Mutations in a minibinder against Pseudomonas aeruginosa PA4738

The binder covered a mostly helical face of the UPF0337 protein PA4738, where tryptophans, leucines and isoleucines lay among charged side chains. All structures and outcomes here were computed, and no predicted gain or loss was checked by experiment.

Target sequence: MNSDVIKGKWKQLTGKIKERWGDLTDDDLQAADGHAEYLVGKLQERYGWSKERAEQEVRDFSDRL

Starting binder, 81 residues: DLELEGLSEEQREEVREARREAAEMMREARRIMMEMFEEVAKEVPDEEDREELAEEFGNLFAIILRVIRRAARRDIREVIQ

Co-folded model of the target and the binder:
């Protein structure tokens, strides 16, 4: 599960909304960000991916180079 | 359409433009949300898990649609006064 791709697409969407409606949407988008963070966290917990595990795997790979 | 009654033609066009922009953003939001779901679903083999994910993504999408509708209503309200 690649959470960075999901987070990137989420930021793309919220950025487009903010570009069109600016500060009018800041409070609403902040609430939506919380729901998106909940979803990403649930995915990481359920499918065994964590930020720490992903970072460790990157470090292990980089040490071989 | 009661919202357009009593408006000048210029005001009517502004309301139509605000509605068009909201519809375009809703379509874009749907596209991006579907891309997000497809990315996750590729790595989830269990059908019941995919159904749960679809529900969670649908809930998030509904929230985004509500944000877009509220922003558009505010734009329209400013036109109408």
């Amino acid at each position: 599960m690649n959470s960075d791709v999901i987070k990137g697409k989420w930021k793309q969407l919220t950025g487009k909304i903010k570009e069109r409606w600016g500060d009018l949407t800041d409070d609403d988008l902040q609430a939506a960000d919380g729901h998106a963070e909940y979803l990403v966290g649930k995915l990481q917990e359920r499918y065994g991916w964590s930020k720490e595990r992903a970072e460790q795997e990157v470090r292990d790979f980089s040490d071989r180079l | 359409d009661l919202e357009l009654e009593g408006l000048s033609e210029e005001q009517r066009e502004e309301v139509r433009e605000a509605r068009r922009e909201a519809a375009e953003m809703m379509r874009e939001a749907r596209r991006i949300m579907m891309e997000m779901f497809e990315e996750v679903a590729k790595e989830v083999p269990d059908e019941e898990d995919r159904e749960e994910l679809a529900e969670e993504f649908g809930n998030l999408f509904a929230i985004i649609l509500r944000v877009i509708r509220r922003a558009a209503r505010r734009d329209i309200r400013e036109v109408i006064q």

Two binder helices laid nonpolar side chains over target Trp10, Leu13, Ile17, Trp21, Leu39 and Leu43, with salt bridges alongside. Each trial mutated the current lead, initially this design, and was compared with it.

Trial 1 made Leu60Tyr in the second helix, where leucine touched target Trp10, His35 and Ala36. The result was a large predicted loss. The complex could not be modelled reliably, perhaps because the bulky, polar-tipped ring did not fit the leucine's space.

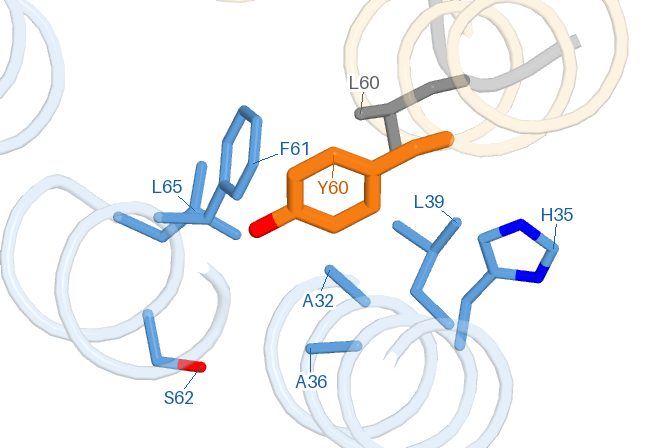
Leu60Tyr, with the old side chain gray, the new one orange and target residues, including His35, Ala36 and Leu39, blue. In every panel, a dashed line is a polar contact in that particular model; the text counts only contacts that most of the models share.

Trial 2, Glu35Asp, shortened a first-helix side chain that formed a salt bridge with target Lys9. Predicted binding was essentially unchanged. Aspartate still touched Lys9 but lost the bridge, suggesting that this charge pair contributed little.

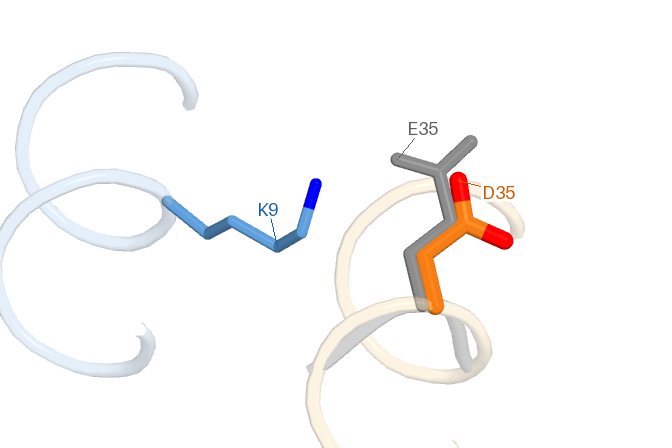
Glu35Asp beside target Lys9.

In trial 3, Arg70Tyr replaced a second-helix arginine paired with target Asp28. A predicted loss followed. Tyrosine leaned against target Leu24 instead, and the bridge from binder Glu28 to target Lys16 also disappeared. The new contacts probably could not compensate for the missing charge pairs.

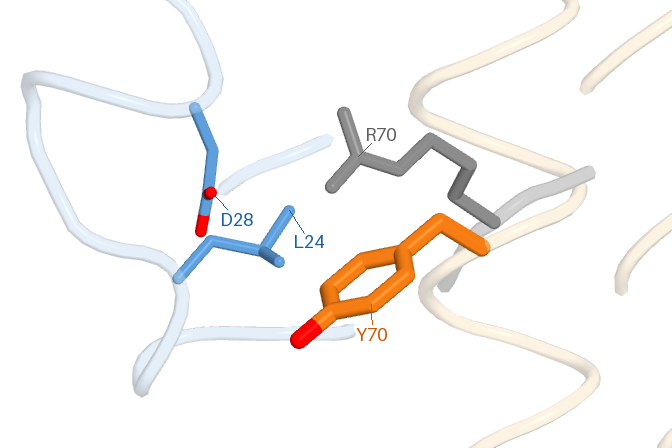
Arg70Tyr with target Leu24 and Asp28.

Trial 4 introduced Ile63Met at a second-helix site resting against target Ala32 and His35. The prediction stayed about level. Methionine kept both partners and reached target Ala31, while the first helix picked up target Val58, Phe61 and Ser62. Broader contact apparently did not mean a better fit.

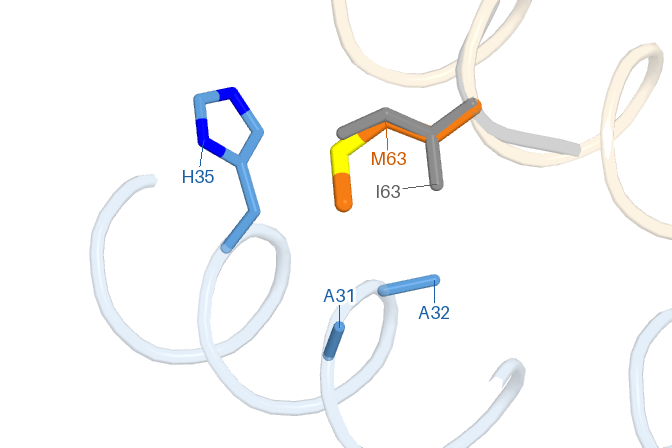
Ile63Met near target Ala31, Ala32 and His35, with the old binder overlaid on the new pose.

Trial 5, Glu43Ser, altered a residue at the end of the first helix that touched target Met1 and hydrogen-bonded to its backbone. Neither gain nor loss was predicted. Serine hydrogen-bonded to target Asn2 and touched target Trp49, plausibly an even exchange at the interface's edge.

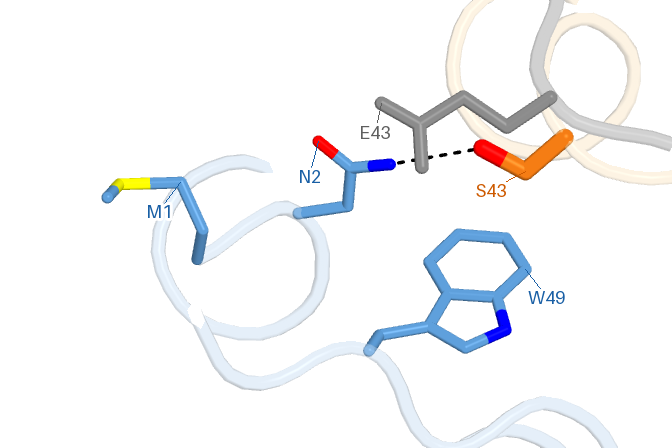
Glu43Ser with target Met1, Asn2 and Trp49.

Trial 6 placed Met25Pro in the first helix, where methionine lay against target Lys16, Ile17 and Trp21. The predicted loss was large, and no dependable binding arrangement emerged. Proline lacks the backbone hydrogen that a helix uses for bonding, so it likely distorted the helix while also removing a long nonpolar side chain.

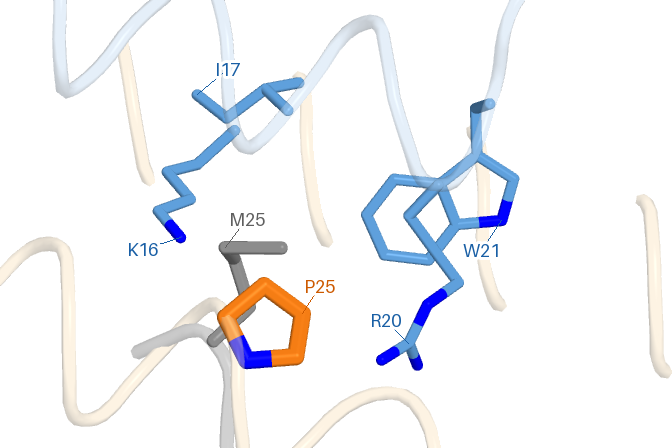
Met25Pro with target Lys16, Ile17, Arg20 and Trp21.

Trial 7, Glu14Arg, reversed a first-helix charge that had no lasting contact with the target. It was neutral in the prediction. Arginine found no stable partner either, so the site was probably too remote to matter.

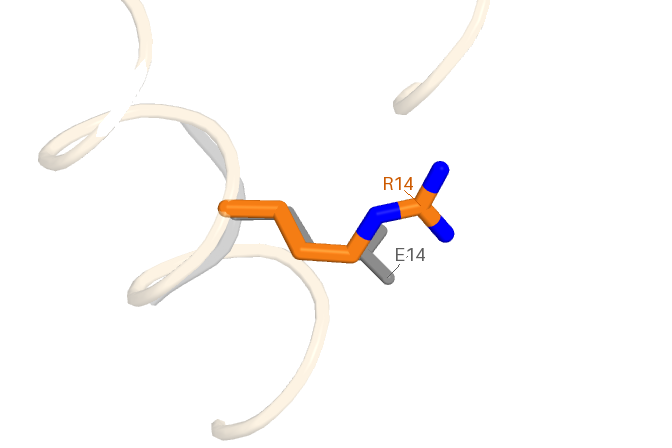
Glu14Arg, with no target residue near enough to draw.

In trial 8, Arg74Tyr replaced a second-helix arginine that touched target Leu24 and hydrogen-bonded to its backbone. This gave a predicted gain, and the variant replaced the starting design as the current lead. Tyrosine kept the Leu24 contact without the hydrogen bond. Its ring may have suited the nonpolar leucine better than a flexible, charged chain did.

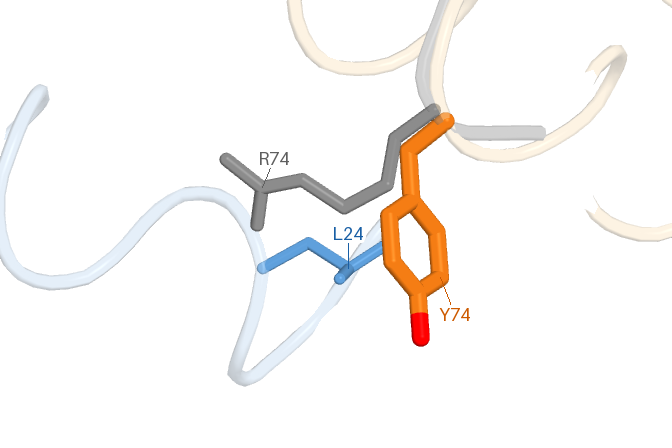
Arg74Tyr beside target Leu24.

Trial 9, Leu60Met, returned to the binder leucine seated against target Trp10, His35 and Ala36. It produced a predicted loss. Methionine retained those partners and added target Leu39, but binder Met33 lost target Trp10 and binder Glu43 lost target Met1. Together with the tyrosine result, this suggested a site suited to leucine's compact, branched shape.

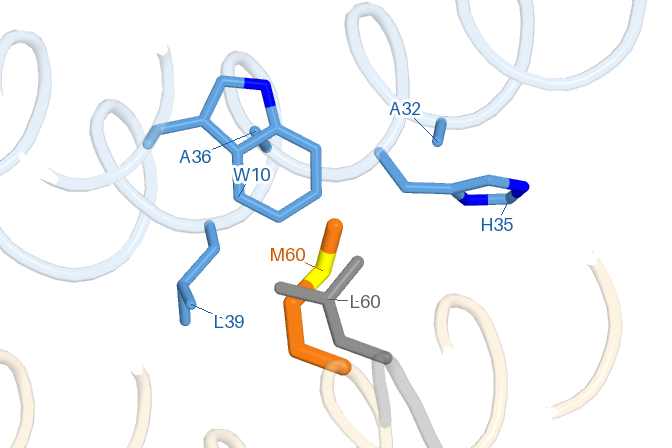
Leu60Met among target Trp10, Ala32, His35, Ala36 and Leu39.

Trial 10 made Leu53Val in the second helix, where leucine contacted target Leu43. A gain was predicted, and the mutation joined Arg74Tyr in the current lead. Valine still met Leu43, and binder Glu39 now reached target Val5. The smaller side chain may have let the helices settle more comfortably, though the contacts offered no clear explanation.

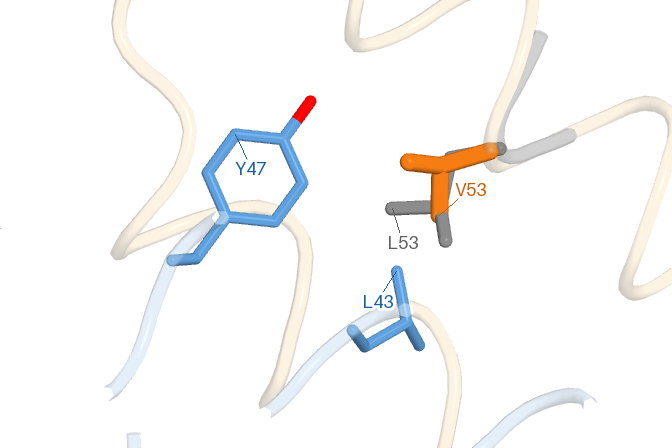
Leu53Val with target Leu43 and Tyr47.

Trial 11, Ile68Tyr, changed a second-helix residue nestled against target Ile17 and Trp21. It brought a large predicted loss. The binder could no longer be placed with confidence, possibly because the ring and its hydroxyl crowded a close-fitting nonpolar patch.

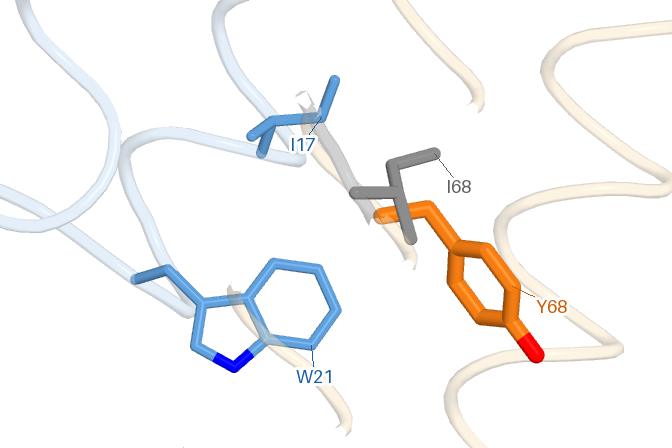
Ile68Tyr with target Ile17 and Trp21.

In trial 12, Asp49Glu lengthened an acid early in the second helix that formed a salt bridge with target Arg46. Predicted binding held steady. Glutamate only grazed target Tyr47, but binder Glu56 gained a bridge to Arg46, which may have offset the lost one.

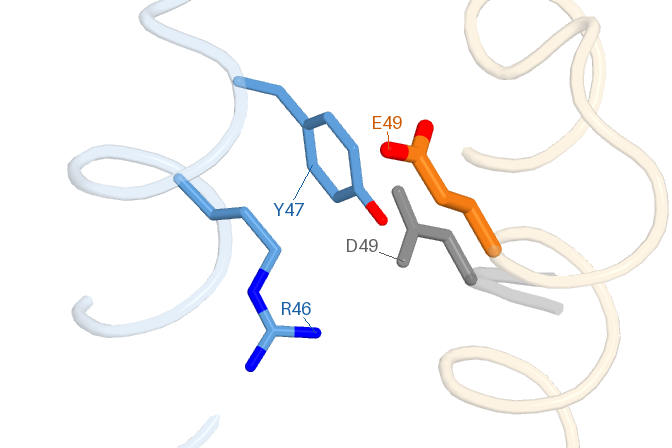
Asp49Glu near target Arg46 and Tyr47.

Trial 13, Asp75Glu, lengthened an acid late in that helix, which paired with target Arg20 and hydrogen-bonded to target Trp21. The predicted gain was slight, and the mutation was added to the current lead. Glutamate gave up the salt bridge but kept the hydrogen bond and now rested against Trp21. Its extra methylene probably improved the fit along the ring.

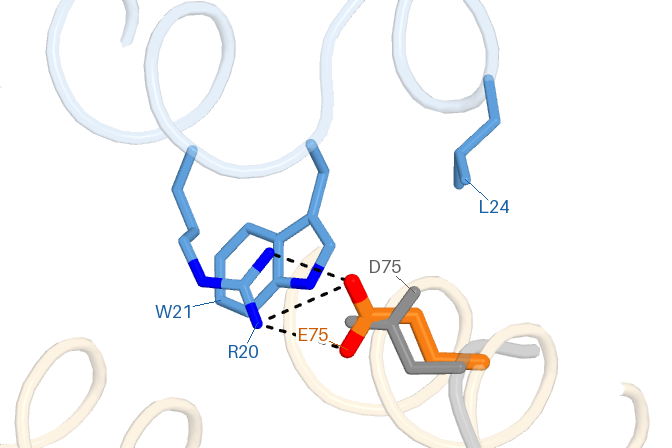
Asp75Glu with target Arg20, Trp21 and Leu24.

Trial 14, Glu52Gln, removed the charge from a second-helix residue bridged to target Arg46. The prediction showed no appreciable change, so the current lead stood. Glutamine hydrogen-bonded to Arg46, apparently an adequate substitute.

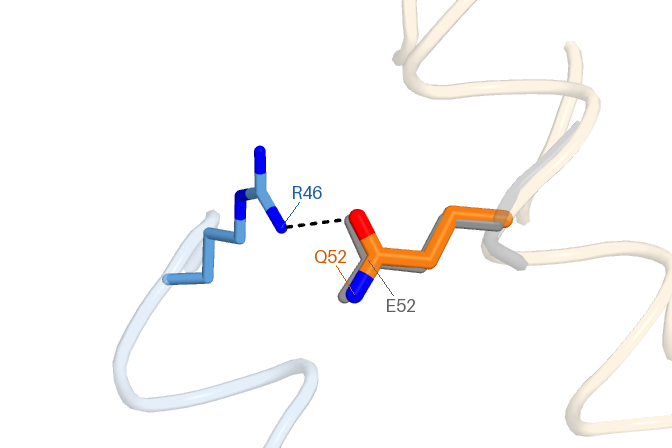
Glu52Gln beside target Arg46.

The best design overall was Leu53Val/Arg74Tyr/Asp75Glu, with a confidently modelled interface and a large predicted gain over the start.

Final binder: DLELEGLSEEQREEVREARREAAEMMREARRIMMEMFEEVAKEVPDEEDREEVAEEFGNLFAIILRVIRRAARYEIREVIQ

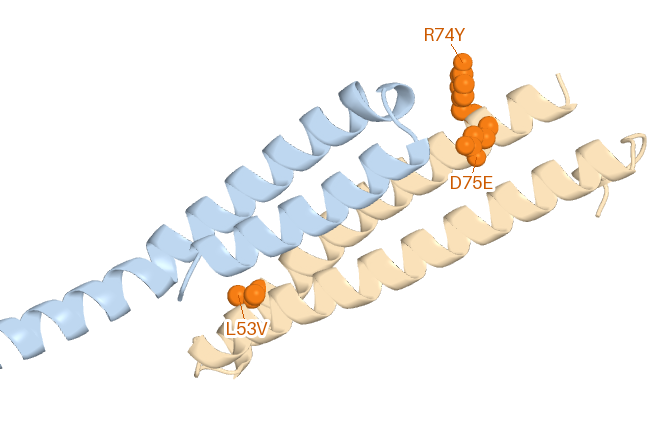
The final complex, with the target pale blue, the binder pale orange and the mutated side chains as orange spheres.

The predictions favored two intact helices presenting a nonpolar face to the target. Binder Met25 and Ile68 covered target Ile17 and Trp21, while binder Leu60 sat by target Trp10 and was preferred to both methionine and tyrosine. Binder Ile32, Met33, Met36, Phe57, Ile64 and Val67 extended this face but were never varied. Proline at position 25 and tyrosine at 60 or 68 were the clearest things to avoid.

Around that core, the predictions favored a small valine at binder position 53 against target Leu43, tyrosine at 74 against target Leu24 and, slightly, glutamate at 75 against target Trp21. They also favored keeping binder Arg70 opposite target Asp28 over a tyrosine there. Binder positions 14, 35, 43, 49, 52 and 63 tolerated the one substitution tried at each, without predicted benefit.